Designing a minibinder against limonene-1,2-epoxide hydrolase

The target is limonene-1,2-epoxide hydrolase from Streptosporangiales.

Target sequence: MKGEVRAKEQDHDHHRPRAVVIRYVEAVRDGDADVIYDSFAADATWHYPGDLPISKTWHGRDAIVDDFLGGMGPILVPGSMTIELVGTIAEGDRVVAEWTSKADTVFGTVYDNRCIGVFTVRDGKITSVVEYSDTRHVAAALFPGHGAPVLARTVQAP

Starting binder: MFYKGNKEFMKKLLLEMMKDLFEQFMEEMKEVDEEDGDEDSKELREELVEQFLKDFGPLLEALLAQ

This is the structural model for those sequences.
Amino acid sequence: MKGEVRAKEQDHDHHRPRAVVIRYVEAVRDGDADVIYDSFAADATWHYPGDLPISKTWHGRDAIVDDFLGGMGPILVPGSMTIELVGTIAEGDRVVAEWTSKADTVFGTVYDNRCIGVFTVRDGKITSVVEYSDTRHVAAALFPGHGAPVLARTVQAP
Amino acid sequence: MFYKGNKEFMKKLLLEMMKDLFEQFMEEMKEVDEEDGDEDSKELREELVEQFLKDFGPLLEALLAQ
């Protein structure tokens, strides 16, 4: 009876791994802090790549949302952030999501990156994320003097 | 775009960024200072200082706004 069971399972679409991740990315796009916070398990982890001040495994929902996701706000021009979900690929509890992020910075640089994350979802909550992105661009746009020369930083394109 | 970050963490991050930027600036300044004081070296020093201030000023303003 797979057809009838699957039809009834569509009534619980918010808890399916792909739907959880899509809802999360859209909440970040829209700045919906309550949905962002609710998306993570209390003990979730997020691994950020590279050798930047934020490049580490963040432990716990509070650290992910308040410190990691919220921490770069002071150097971004208010209202300049755009996030677009490009798509997802899901298998079981794992979802690969691709998104773009763009923002103007207070340094006069433009952050413009394409990112993926490998999300694991359990019981309707994100339990882990491993992010991949162009960290050379992140350094050049967001972290002047960190791993990139001061004089040459502004000539790099994403 | 939500902006509910931890203010203590934001200050720490901004200070770390300012420290990293200053250290890189000093290192690049040493490289320029290794040349005799010809006109090209003076121009490079001026460009380096100008770019440093362009990056450092906004970081300081962000820190003071926290």

All structures and binding effects below are computed predictions, and none has been measured.

1. Summary for Leu48 to Phe with Leu59 to Val, both in the binder's second helix: a large predicted setback. In the starting binder, our first working design, Leu48 lies against target Val150 and Leu151, and Leu59 against target Phe107. The variant cannot be placed reliably on the target. Resizing these side chains may spoil a hydrophobic fit, but neither swap can be blamed alone.

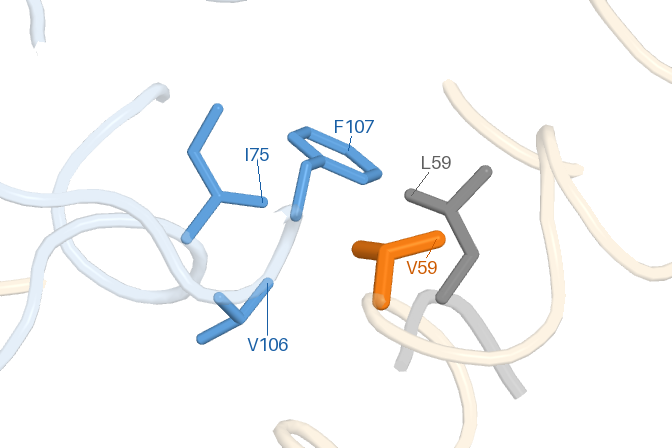
Leu59 to Val near target Ile75, Val106 and Phe107, with the old side chain gray, the new one orange and target residues blue. These views use one predicted model apiece and draw its polar contacts as dashes; the text goes by what most predictions agree on, which may be fewer bonds.

2. It seems that Leu13 to Lys, in the working design's first helix, is very unfavorable to predicted binding. Leucine touches target Ile54, whereas the lysine variant has no dependable bound arrangement. Burying a charge against a hydrocarbon side chain is costly, which may be the trouble here.

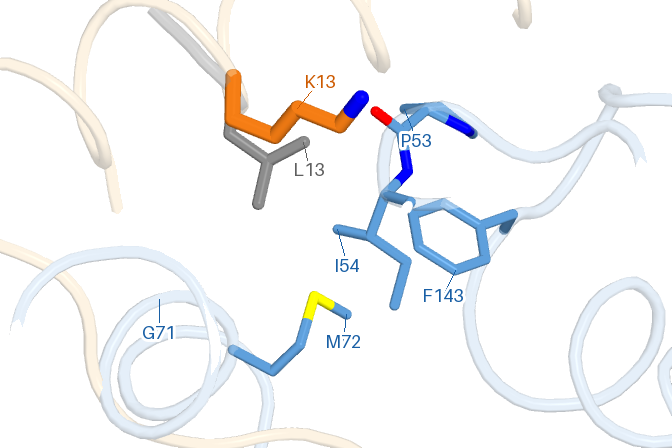
Leu13 to Lys, overlaid on the earlier pose, near target Pro53, Ile54 and Met72.

3. Under Met17 to Gln and Leu21 to Phe, both in the first helix, predicted affinity moves sharply downward. Met17 nestles among target Ile75, Phe107 and Phe143, and Leu21 meets target Pro144. The variant's placement is uncertain. A polar amide may suit this oily patch poorly, or the larger ring may crowd the proline.

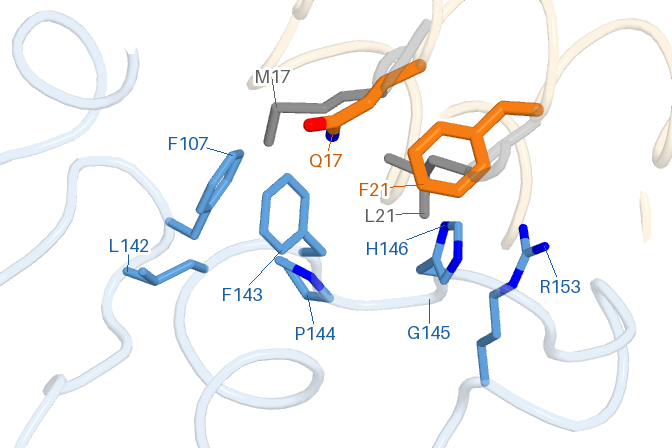
Met17 to Gln and Leu21 to Phe near target Phe107, Phe143 and Pro144.

4. Carrying Phe9 to Leu in its first helix, the binder is predicted to bind far worse than the working design. The ring touches target Trp58, Asp67 and Gly71, while leucine keeps only Asp67. Binder Asn6 also loses its hydrogen bonds to target Asp66 and Asp67. New contacts from binder Met1 apparently cannot compensate.

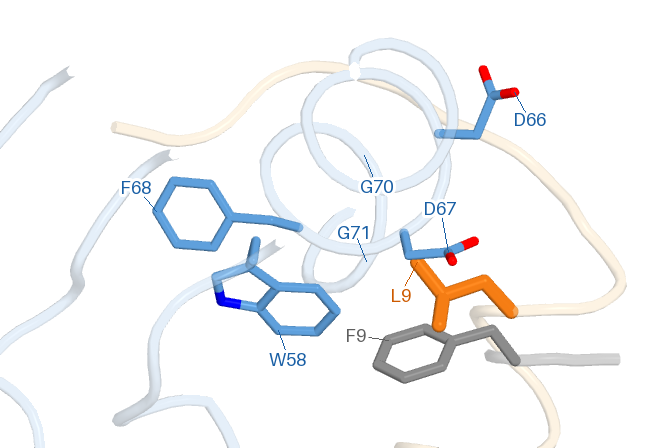
Phe9 to Leu near target Trp58, Asp67 and Gly71.

5. In the Leu13 to Gly variant, modelled recognition of the target is much poorer. The side chain that met target Ile54 is gone, and no trustworthy complex emerges. Glycine also tends to loosen helices, so both packing and fold may suffer.

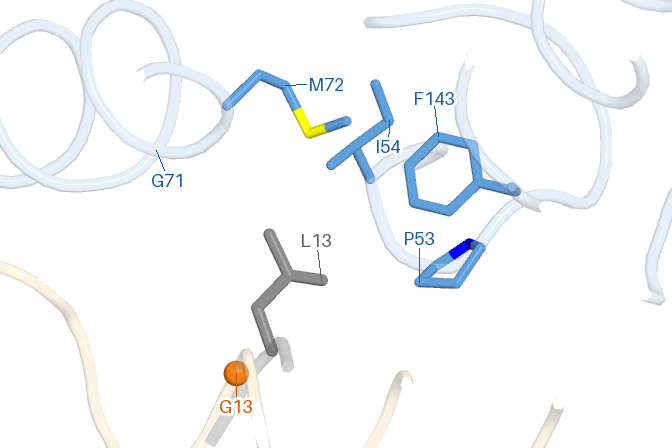
Leu13 to Gly near target Ile54, Gly71 and Met72.

6. If Asp20 were swapped to Tyr in the first helix, binding is predicted to be compromised. Aspartate hydrogen-bonds to target His146, whereas tyrosine only rests against that residue and target Gly145. Binder Leu13 also loses target Ile54. These losses may outweigh the contacts gained elsewhere, including those with target Leu151.

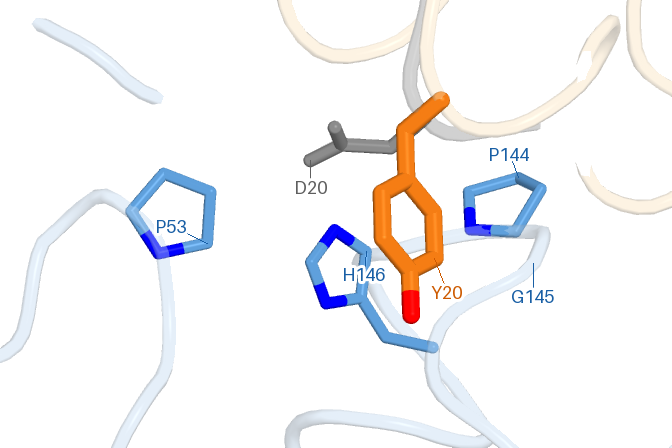
Asp20 to Tyr near target Gly145 and His146.

7. Summary for Asp40 to Glu, in the second helix: a predicted improvement. Neither side chain holds a steady contact with the target. Elsewhere, binder Leu14 reaches target Pro74 and binder Asp20 settles against target His146, while binder Gln24 leaves target Val150. Glutamate's greater preference for helices may help indirectly. Glu40 enters the working design.

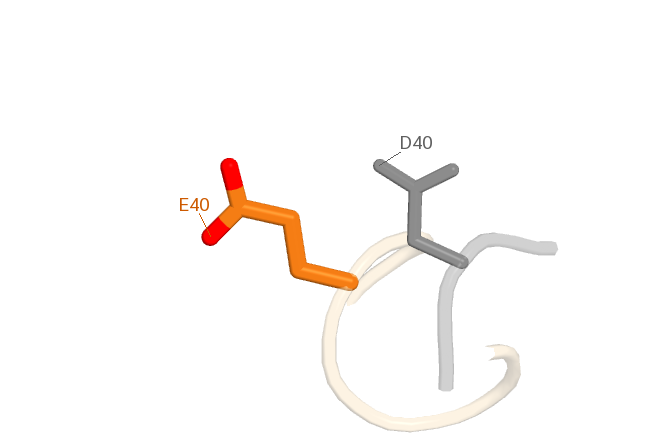
Asp40 to Glu, with no target residue near enough to draw.

8. It seems that Gly5 to Asn in the opening loop and Met17 to Ile, placed together in the working design, are unfavorable to computed binding. Gly5 grazes target Asp66, and asparagine finds no lasting partner. At position 17, isoleucine keeps target Phe143 but trades Phe107 for Pro144. Methionine's longer reach may fit better, though the swaps are not separated.

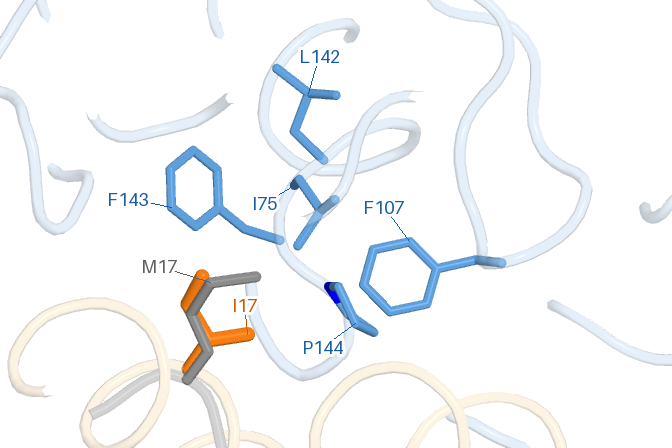
Met17 to Ile near target Phe107, Phe143 and Pro144.

9. Under Lys4 to Phe, in the opening loop, predicted affinity moves downward. Lysine has no steady partner, while the ring finds target Gly73, Leu76, Pro78 and Met81. However, binder Met1 changes partners, binder Phe2 loses target Gly31, and binder Phe9 loses target Gly71. The rearrangement may cost more than the new contacts return.

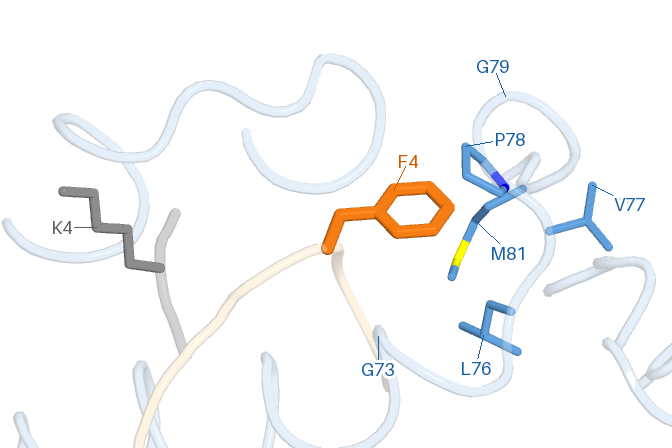
Lys4 to Phe, with the old binder overlaid on the new pose, near target Leu76, Pro78 and Met81.

10. Carrying Met10 to Gln in the first helix and Pro58 to Ala in the second, the binder is predicted to bind better than the working design. Glutamine preserves methionine's contacts with target Gly71 and Pro74 and adds a hydrogen bond to the backbone of target Gly70. Alanine, like proline, touches target Val106 and Phe107, but may allow a more regular helix. Binder Asp55 now reaches that Phe107 too. Either swap could be responsible, and both join Glu40 in the working design.

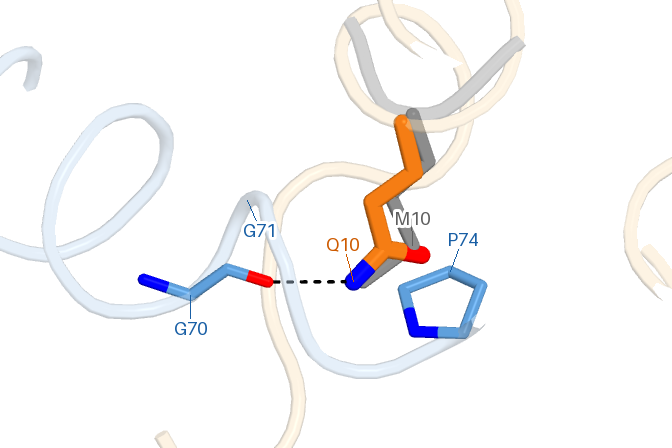
Met10 to Gln near target Gly70, Gly71 and Pro74.

11. In the Met1 to Phe variant, predicted recognition is essentially intact. The binder's first residue exchanges target Leu69 for target Leu76. One hydrophobic contact seems about as useful as the other, and the working design keeps Met1.

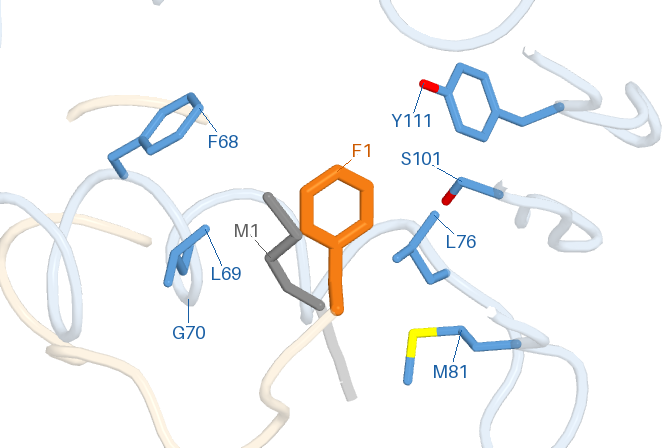
Met1 to Phe near target Leu69, Leu76 and Met81.

12. If Met1 to Ser and Leu13 to Tyr were made together, binding would be expected to suffer badly. Serine gives up target Leu69. Tyrosine retains leucine's contacts with target Ile54 and Gly71 and adds Pro53, Trp58 and Met72, but binder Phe9 loses target Gly71. The bulky ring may disturb its neighbors, although the serine could share the blame.

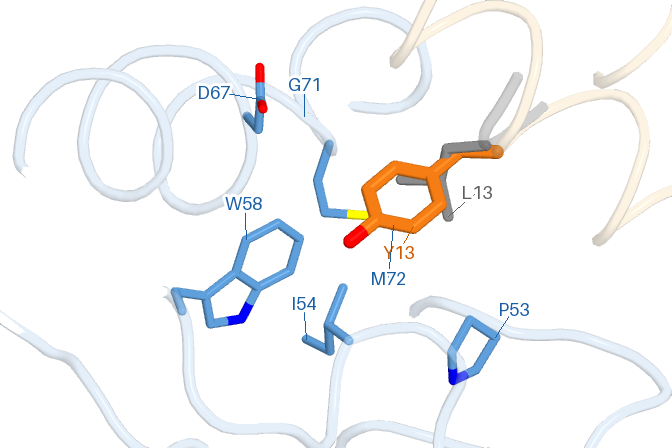
Leu13 to Tyr near target Ile54, Trp58 and Gly71.

13. Summary for Phe2 to His in the opening loop with Gln24 to Asn in the first helix: a predicted neutral change. Histidine drops the contacts with target Val28 and Met81. The shorter asparagine stays beside target Gly145 but loses the hydrogen bond to the backbone of target Gly147. These interactions appear dispensable, though neither swap is kept.

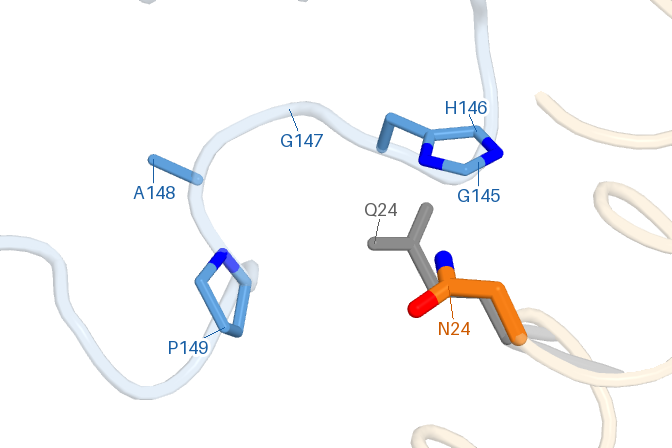
Gln24 to Asn near target Gly145 and Gly147.

14. It seems that Met26 to Gln, in the first helix, is inconsequential for predicted binding. Neither residue steadily engages the target, which probably explains why a polar replacement is tolerated. The working design stays as it is.

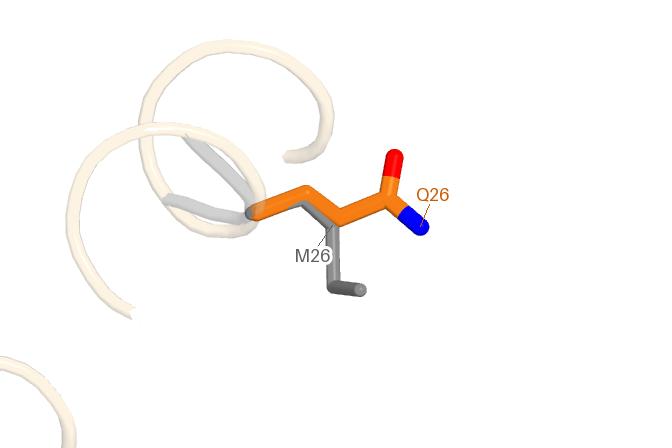
Met26 to Gln, with no target residue within drawing distance.

15. Under Lys4 to Phe with Asp55 to Asn, computed affinity hardly moves. Where lysine was unengaged, the ring now meets target Ala33, Ile36, Val65, Leu69 and Gly70, a different site from that in variant 9. In the second helix, Asn55 preserves aspartate's contacts with target Phe107 and Pro144. The added contacts bring no evident net gain, and neither swap is adopted.

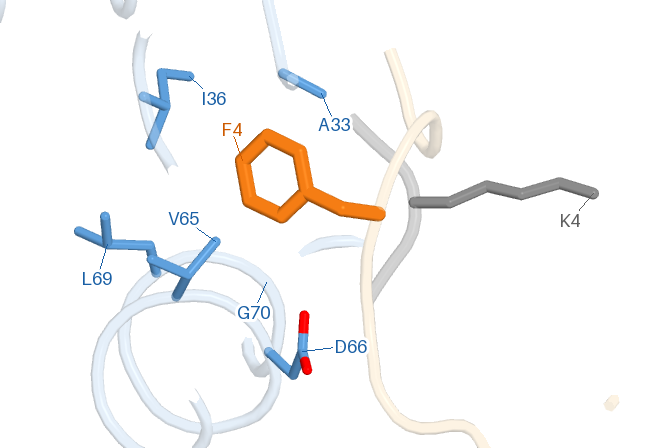
Lys4 to Phe near target Ile36, Val65 and Leu69.

16. Carrying Met1 to Phe and Asp55 to Asn, the binder is expected to bind like the working design, which stands. The ring only brushes target Leu69, methionine's partner, and Asn55 again keeps target Phe107 and Pro144. Since Phe1 alone is also neutral, the charge at position 55 appears unnecessary.

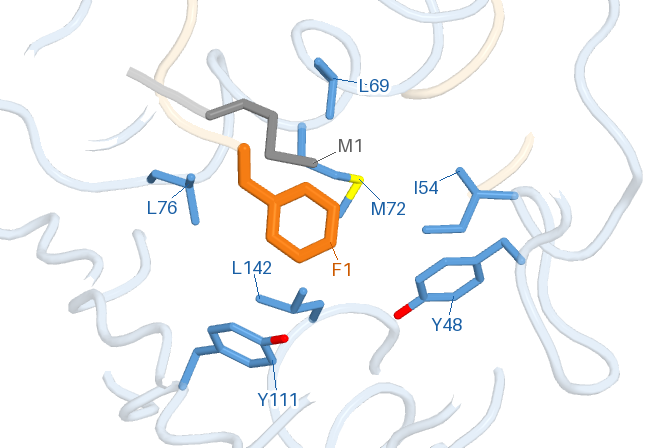
Met1 to Phe near target Leu69, Met72 and Leu76.

17. In the variant with Phe9 to Thr and Glu31 to Gln, both in the first helix, modelled recognition is about the same. Threonine loses target Trp58 and Gly71 but hydrogen-bonds to target Asp67. That bond, which a leucine side chain cannot make, may offset the missing ring. Gln31 only skims target Leu151, where glutamate lay closer. Neither swap is carried forward.

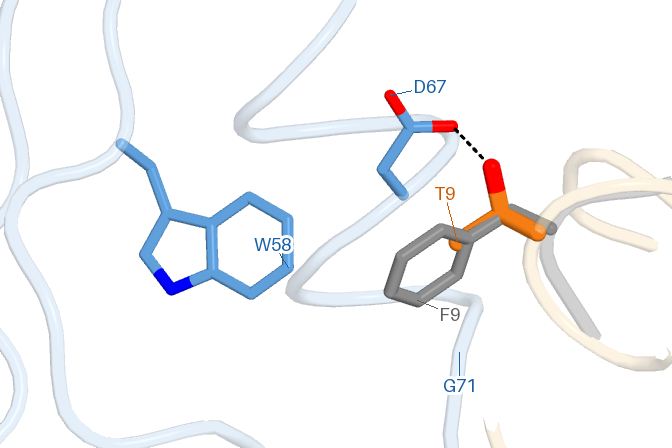
Phe9 to Thr near target Trp58, Asp67 and Gly71.

18. If Tyr3 to His in the opening loop were combined with Phe9 to Arg, predicted binding would be severely compromised. Histidine keeps target Val65 and gains a backbone hydrogen bond with target Leu69. Arginine forms a salt bridge with target Asp67 but leaves Trp58 and Gly71. As in variant 4, binder Asn6 loses its hydrogen bonds to target Asp66 and Asp67, which suggests that they matter, whichever swap disrupts them.

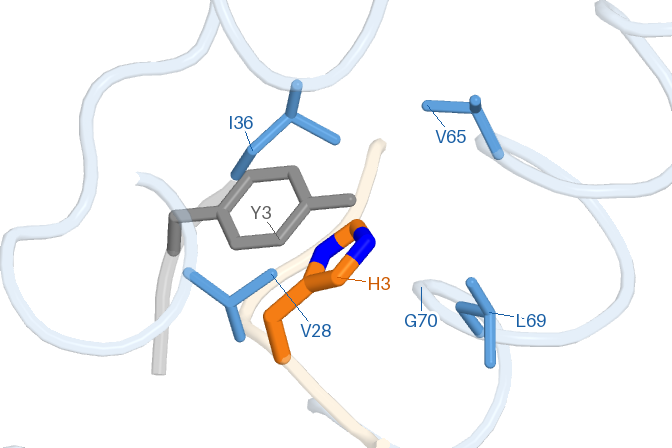
Tyr3 to His, with the old binder overlaid on the new pose, near target Val65 and Leu69.

19. Summary for Tyr3 to Glu with Asp38 to Ser: a predicted neutral change. Glutamate lets go of target Val65, apparently at little cost. Position 38, in the loop between the helices, has no steady target partner before or after. Neither swap is retained.

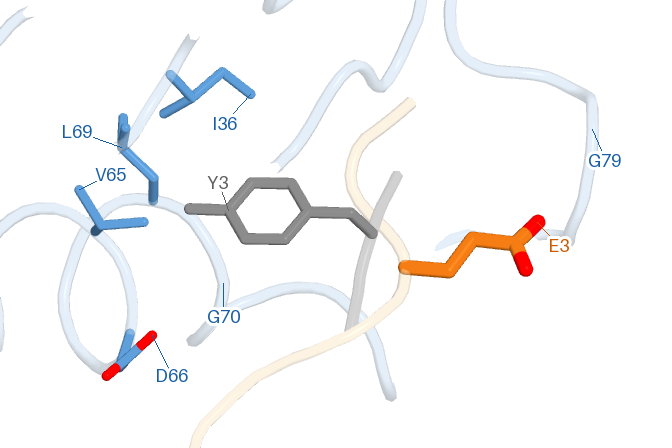
Tyr3 to Glu near target Ile36, Val65 and Leu69.

The best design overall is variant 10, which carries Met10 to Gln, Asp40 to Glu and Pro58 to Ala and is predicted to bind better than the starting binder.

Final sequence: MFYKGNKEFQKKLLLEMMKDLFEQFMEEMKEVDEEDGDEESKELREELVEQFLKDFGALLEALLAQ

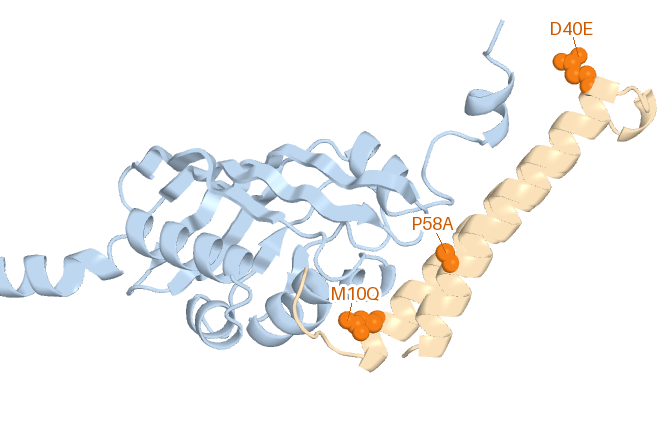
The final complex, with the target pale blue, the binder pale orange and side chains that differ from the start as orange spheres.

Against this target, the predictions favor a hydrophobic center of moderately sized side chains: binder Leu13 against target Ile54, and binder Met17 against target Phe107 and Phe143. Binder Leu21, Leu48 and Leu59 are also worth keeping, though they, like Met17, are tested only in paired swaps. Around this center, the favored designs make hydrogen bonds from binder Asn6 to target Asp66 and Asp67, from Gln10 to target Gly70, and from Asp20 to target His146. Binder Glu28, never varied, bonds to the backbone of target Val150 and Leu151. Position 9 suits phenylalanine against target Trp58 and appears to tolerate threonine bonded to target Asp67. Helix-friendly Glu40 is favored, as is Ala58 together with Gln10.

The predictions argue against lysine, glycine and probably tyrosine at binder position 13, leucine and probably arginine at 9, and tyrosine at 20. Extra aromatic rings in the opening loop bring no predicted gain, and new contacts there seem a poor trade whenever they displace Asn6.